# Designing a minibinder against FliL

The target is the flagellar protein FliL from an unclassified Acidobacteriota bacterium.

Target sequence: MSTPELQPVAGKARGKGLMILLLVVGLAGGGGGAYWWVSRTAGVAAAPREIPLSERGLVPFEPFMVNLADGAGNRFLKVNLQLVLEDARSAEKVLTTPVVVSRMRSEILELLTEQTAGALVTPEGKSALKTAIADRLEPVLSGGKVVDVLFSEFVVQF

Starting minibinder: SEAALRALIIRAFDRWANRRVRELQELLERAQEEGDEEGIEKYKREFREFIAIQRAFYARYYAQ

Backbone model:
């Protein structure tokens, strides 16, 4: 493929589908490589000056996929989020207590199903959702505080 | 593009992170059921290591 990144191949690919597939296949093995590289960076005391702060903790969740509260047709949200807790000890406590993780997931799920697609495509709506998640989960956390919510993937399908 | 590659790296890391949490929770649960106190402490230590790895990754790829 040359000139036209728009072209050659099967289906609706714009001439880059096969090449992107080959890159994705190569990157399937790269997940281990990324882990290994990050592990070495963490072991080298990842930017020691900054300690942002190894005191913070993150709690990941399996992806959420929900139907939104829109009345006209099926709209979907796929989101992958992590909670940023005040300290790493709080994150360890949560992760080692699966019942708490399940409760947190249930609360987030309820909140997500109350959202509409129109609200979620705006920056204000995403910000409000982050605040709502933090407020909803604070009673579930014993002594921990939600400092932020990170969305690593956030897709609204109309 | 660079944005697309960044997104792929983040998704790969997120998949690994979720798998790792499941693995450690299963191992910890098994150690608790067996009364293996050394195993319990080992897997809690591995959770702390996991948290550190996540933090380093996010400092690199999610810092604002």
């Amino acid at each position: 493929m040359s000139t036209p990144e728009l072209q050659p191949v099967a289906g609706k690919a714009r001439g880059k589908g096969l090449m992107i597939l080959l890159l994705v296949v190569g990157l399937a093995g790269g997940g281990g490589g990324a882990y290994w590289w990050v592990s070495r960076t963490a072991g080298v005391a990842a930017a020691p000056r900054e300690i942002p702060l190894s005191e913070r903790g993150l709690v990941p969740f399996e992806p959420f996929m929900v139907n939104l509260a829109d009345g006209a047709g099926n709209r979907f949200l796929k989101v992958n989020l992590q909670l940023v807790l005040e300290d790493a000890r709080s994150a360890e406590k949560v992760l080692t207590t699966p019942v708490v993780v399940s409760r947190m997931r249930s609360e987030i799920l309820e909140l997500l199903t109350e959202q509409t697609a129109g609200a979620l495509v705006t920056p204000e709506g995403k910000s409000a959702l982050k605040t709502a998640i933090a407020d909803r989960l604070e009673p579930v956390l014993s002594g921990g505080k939600v400092v932020d919510v990170l969305f690593s993937e956030f897709v609204v399908q109309f | 593009s660079e944005a697309a590659l960044r997104a792929l790296i983040i998704r790969a890391f997120d998949r690994w992170a979720n798998r790792r949490v499941r693995e450690l929770q299963e191992l910890l649960e098994r150690a608790q059921e067996e009364g293996d106190e050394e195993g319990i402490e080992k897997y809690k230590r591995e959770f702390r290591e996991f948290i550190a790895i996540q933090r380093a990754f996010y400092a690199r790829y999610y810092a604002q």

Every structure and binding outcome here is a prediction from a modeled interface, not a measurement.

## Around target Glu92, Leu95 and Thr96

Round 1 mutates the starting design, our initial baseline, with Phe47Tyr and Arg55Glu, which are predicted to destabilize the complex severely. In the baseline's second helix, Phe47 rests against target Leu95 and Thr96, and Arg55 against target Arg56. The variant cannot be placed reliably. A hydroxyl may suit the leucine patch poorly, but the charge reversal could equally be responsible.

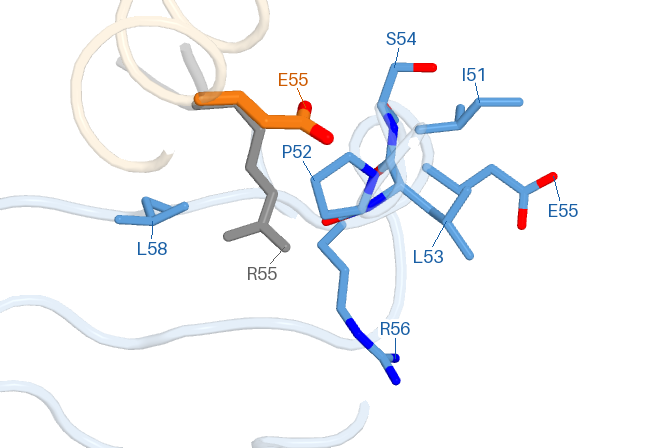
Arg55Glu near target Leu53, Ser54 and Arg56, overlaid on the baseline pose, with the old side chain gray, the new one orange and target residues blue. The close-ups each come from a single predicted structure, whose polar contacts are dashed; only those that persist from model to model count as bonds in the text.

In round 2, Leu28Phe is predicted to diminish binding. Both side chains touch target Thr96 from the first helix, but the pose shifts: binder Lys44 reaches target Glu92, while binder Val21 leaves target Leu95. The larger ring may be levering the helix out of place.

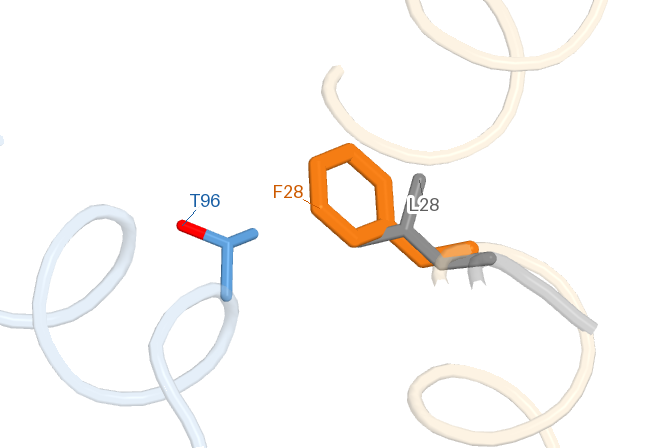
Leu28Phe beside target Thr96.

Round 3 pairs Ile51Val with Ala56Gly and is predicted to be highly damaging, with no dependable placement. Binder Ile51 nestles among target Ala88, Ala91, Glu92 and Leu95, while binder Ala56 touches target Ala42. Valine may underfill its site and glycine may loosen the helix; their effects cannot be separated.

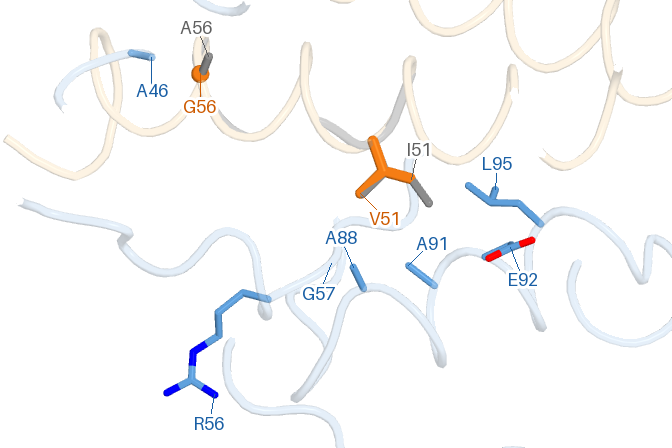
Ile51Val and Ala56Gly overlaid on the baseline pose, with target Ala46, Ala88, Ala91, Glu92 and Leu95.

Arg48Asn and Ile53Pro, in round 4, are predicted to diminish binding sharply. Binder Arg48 forms a salt bridge with target Glu92, which neutral asparagine cannot replace. Binder Ile53 only grazes target Tyr35 and Val38, but proline could kink the helix. Either change might explain why no clear binding mode emerges.

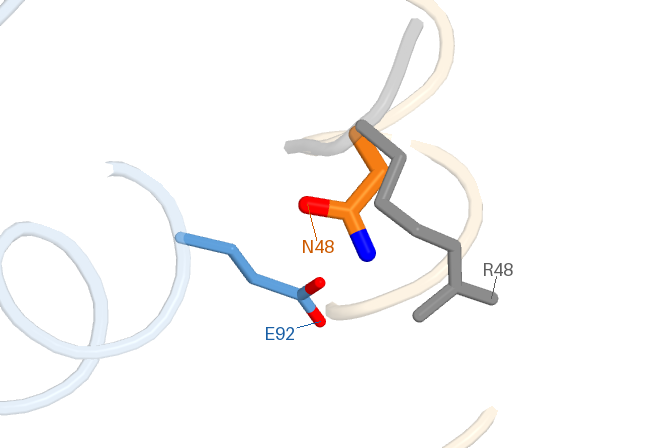
Arg48Asn overlaid on the baseline pose, beside target Glu92.

## The binder's C-terminal end

Round 5 introduces Ala56Asp and Ala63Pro, together predicted to be advantageous. Binder position 56 gives up its contact with target Ala42, and position 63, in the terminal loop, has no lasting target contact before or after. The contacts do not explain the gain. Both mutations enter the baseline.

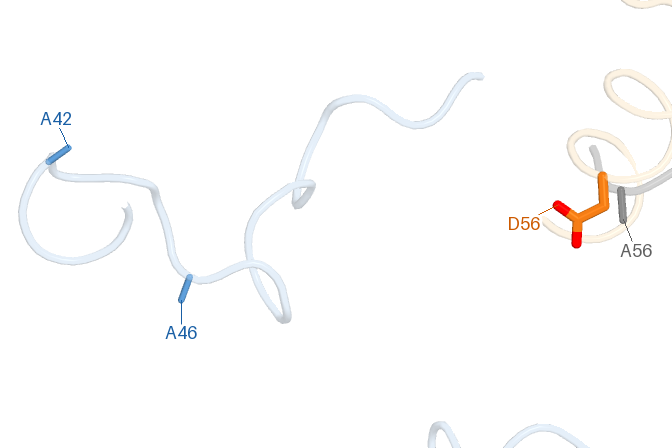
Ala56Asp with target Ala42 and Ala46.

## The first helix, facing target Pro60, Glu62 and Ser152

In round 6, Arg22Ser is predicted to destabilize the complex greatly. Binder Arg22 forms a salt bridge with Glu62 in a target loop, and the serine variant finds no convincing pose. Serine lacks both the reach and the charge, suggesting that this ion pair helps anchor the helix.

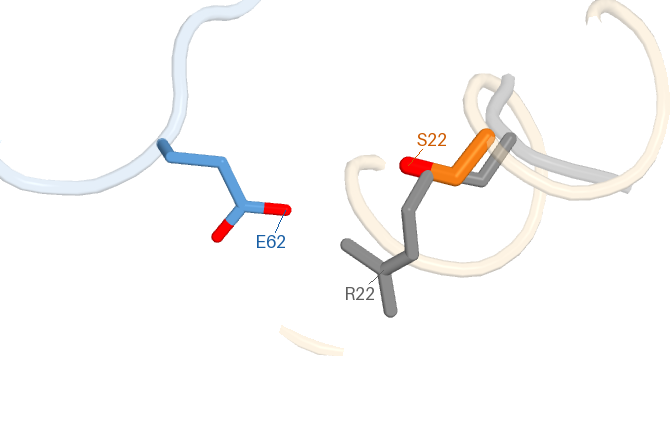
Arg22Ser beside target Glu62.

Round 7 tests Ile10Phe, which is predicted to boost binding substantially. The ring lies against target Ser152, as isoleucine did, but the pose shifts. Binder Arg11 gains a salt bridge with target Glu153, despite approaching the like-charged target Lys78, and binder Gln54 gains a hydrogen bond to target Gln82. The broader side chain may seat the binder better against the target's strands. Phe10 joins the baseline.

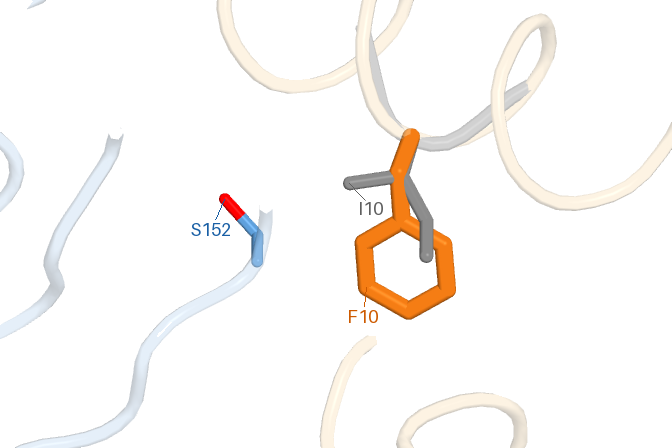
Ile10Phe beside target Ser152, with the old binder overlaid on the new pose.

Val21Ile, in round 8, is predicted to be very damaging. Binder Val21 sits against target Pro60 and Leu95, whereas the variant has no trustworthy placement. Isoleucine is also hydrophobic and only one carbon larger, so space here is probably tight.

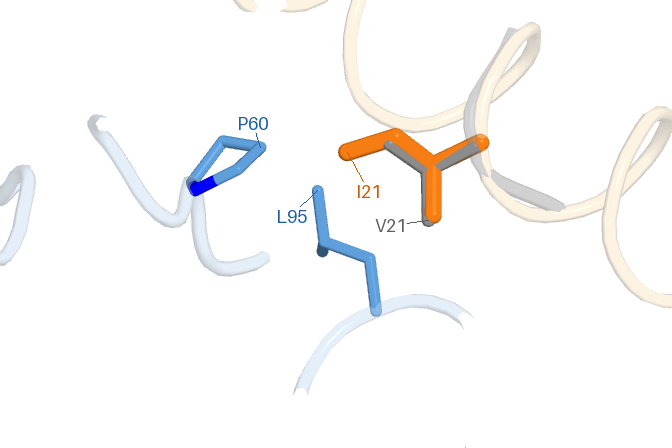
Val21Ile overlaid on the baseline pose, with target Pro60 and Leu95.

## Side chains that meet the target backbone

Round 9 combines Gln25Arg and Arg55Phe, predicted to diminish binding drastically. Binder Gln25 hydrogen-bonds to the backbone of target Leu95 and touches target Pro98; binder Arg55 now hydrogen-bonds to the backbone of target Ser54. Arginine may be too long for the first bond, and phenylalanine cannot make the second. The variant's pose is unresolved, as is each mutation's share.

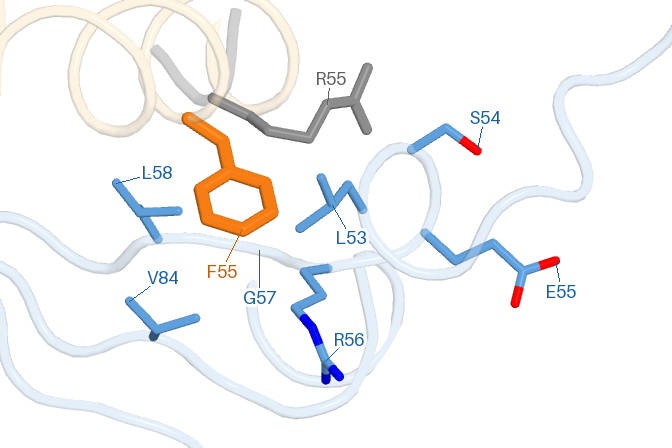
Arg55Phe overlaid on the baseline pose, near target Leu53, Ser54, Arg56 and Leu58.

For round 10, Gln25Phe with Glu49Ala is predicted to destabilize the complex severely, again without a credible pose. Phenylalanine removes the amide that bonds to the backbone of target Leu95. Binder Glu49 has no persistent target contact, making position 25 the likelier cause, though this is unproven.

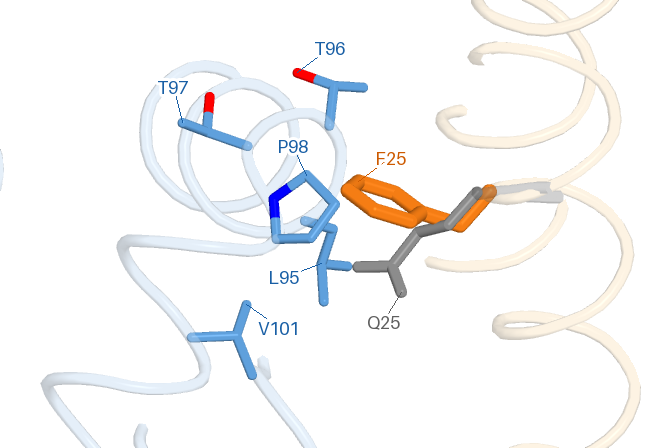
Gln25Phe overlaid on the baseline pose, near target Leu95, Thr96 and Pro98.

Asn18Trp and Arg55Leu make up round 11 and are predicted to be highly damaging. Binder Asn18 hydrogen-bonds to the backbone of target Phe61 and Glu62, where tryptophan may be too bulky. Leucine cannot keep binder Arg55's bond to target Ser54. Either could account for the uncertain placement.

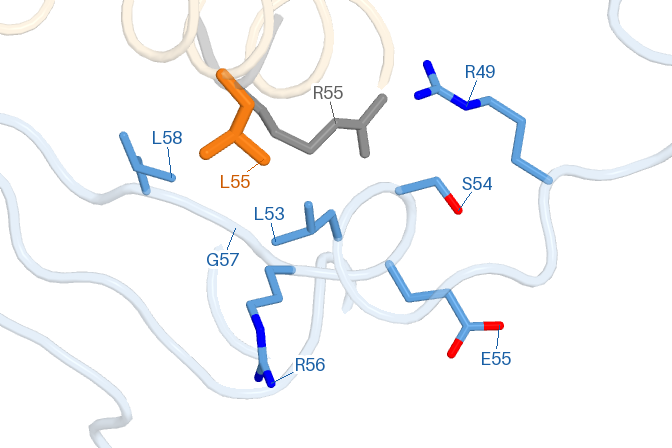
Arg55Leu overlaid on the baseline pose, near target Leu53, Ser54, Arg56 and Leu58.

Round 12 tries Asn18Asp alone, and it is predicted to diminish binding steeply, leaving no reliable pose. Aspartate has nearly the same shape as asparagine, but it cannot donate a hydrogen bond to the target loop, and it brings negative charge close to target Glu62. Shape alone appears insufficient.

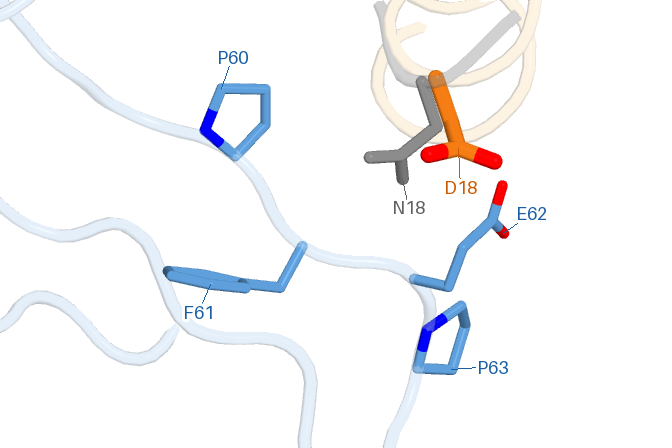
Asn18Asp overlaid on the baseline pose, beside target Pro60, Phe61, Glu62 and Pro63.

In round 13, Asn18His is predicted to destabilize the complex. Histidine touches target Phe61 and Glu62 but keeps only the backbone bond to Phe61. The pose shifts, and binder Val21 loses target Pro60. Histidine can donate a hydrogen bond, perhaps why it fares less badly than aspartate, but a compact amide seems to fit best.

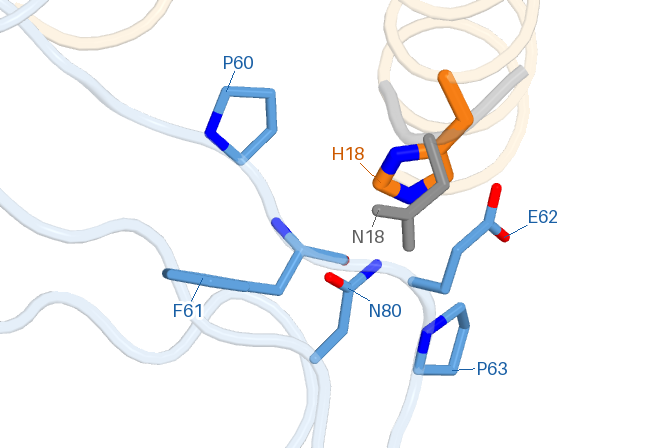
Asn18His with target Pro60, Phe61, Glu62, Pro63 and Asn80.

## Across the target's strands

Round 14 brings Phe13His and Gln54Asn, jointly predicted to stabilize the complex. Neither residue at binder position 13 holds a steady target contact. Asn54 keeps the hydrogen bond to target Gln82 but gives up glutamine's contacts with target Leu58 and Pro60. Meanwhile, binder Ala17 reaches target Pro60, and binder Arg55 reaches target Leu53 and Leu58. The shorter amide may let its neighbors settle closer, although neither mutation is tested alone. Both are carried forward.

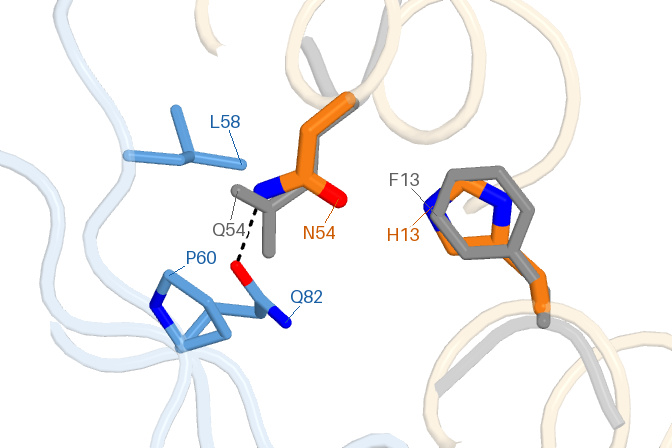
Gln54Asn and Phe13His with target Leu58, Pro60 and Gln82.

Phe50Pro, in round 15, is predicted to be tolerated, with essentially no change. Proline loses the ring's contacts with target Pro60 and Leu95. Binder Lys44 gains target Thr96, while binder Arg48 no longer lies snugly against target Glu92, nor binder Arg55 against target Leu53. The contacts do not explain this tolerance, which is surprising for proline in a helix. The baseline keeps Phe50.

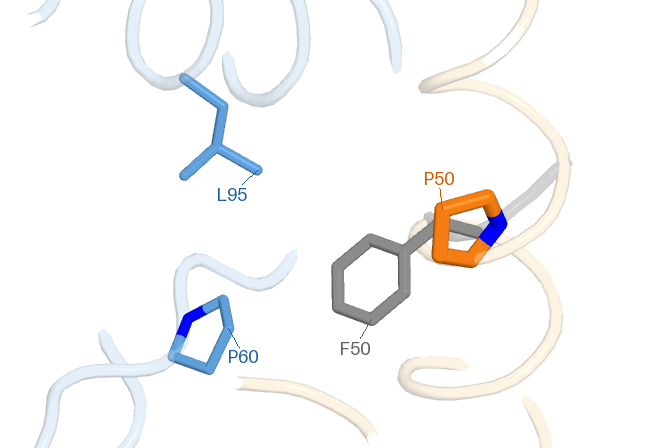
Phe50Pro with target Pro60 and Leu95.

Round 16 pairs Leu28Tyr with Tyr58Pro and is predicted to diminish binding greatly, with no well-defined pose. Binder Tyr58 lies across target Leu58, Gln82 and Ser152 and hydrogen-bonds to Ser152; proline offers neither ring surface of that size nor a hydroxyl. Tyrosine may also crowd binder Leu28's site by target Thr96, echoing round 2. Both could contribute.

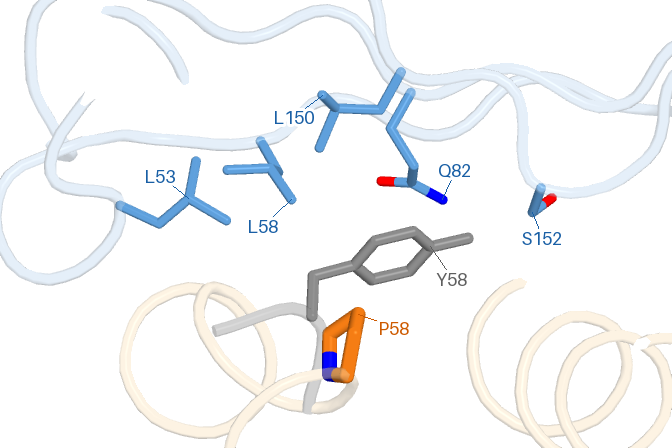
Tyr58Pro overlaid on the baseline pose, with target Leu53, Leu58, Gln82, Leu150 and Ser152.

## The whole interface

The best design is that of round 14, carrying Ile10Phe, Phe13His, Gln54Asn, Ala56Asp and Ala63Pro. It is predicted to bind far better than the start, and its interface is modeled with confidence.

Final sequence: SEAALRALIFRAHDRWANRRVRELQELLERAQEEGDEEGIEKYKREFREFIAINRDFYARYYPQ

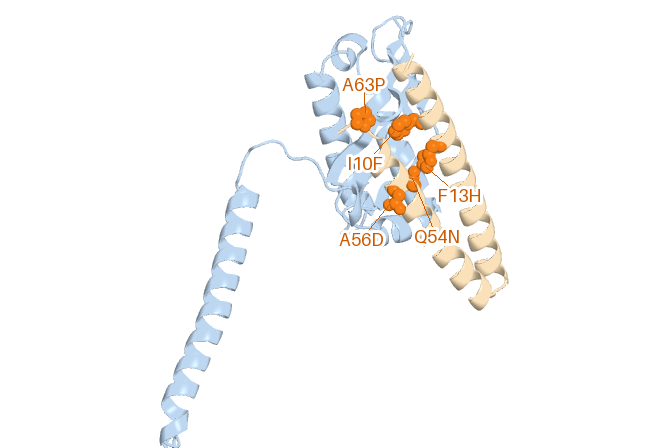
The final complex, with the target pale blue, the binder pale orange and the side chains that differ from the start as orange spheres.

Single mutations give the clearest guidance. The predictions favor an aromatic ring at binder position 10 against target Ser152, a small neutral amide at 18 for the backbone of target Phe61 and Glu62, and a long positive side chain at 22 for target Glu62. They prefer valine at 21 and leucine at 28, near target Leu95 and Thr96, to the larger residues tried.

Paired mutations give more tentative support to hydrophobic Phe47 and Ile51 in the binder, around target Leu95, and to binder Arg48 opposite target Glu92. They also favor hydrogen-bonding side chains: binder Gln25 and Arg55 for the target backbone, Asn54 for target Gln82, and Tyr58 for target Ser152. Binder Phe50 appears replaceable despite its contacts.

Above all, the predictions favor designs that avoid extra bulk at binder positions 21 and 28, negative charge at 18, and the loss of the salt bridge to target Glu62.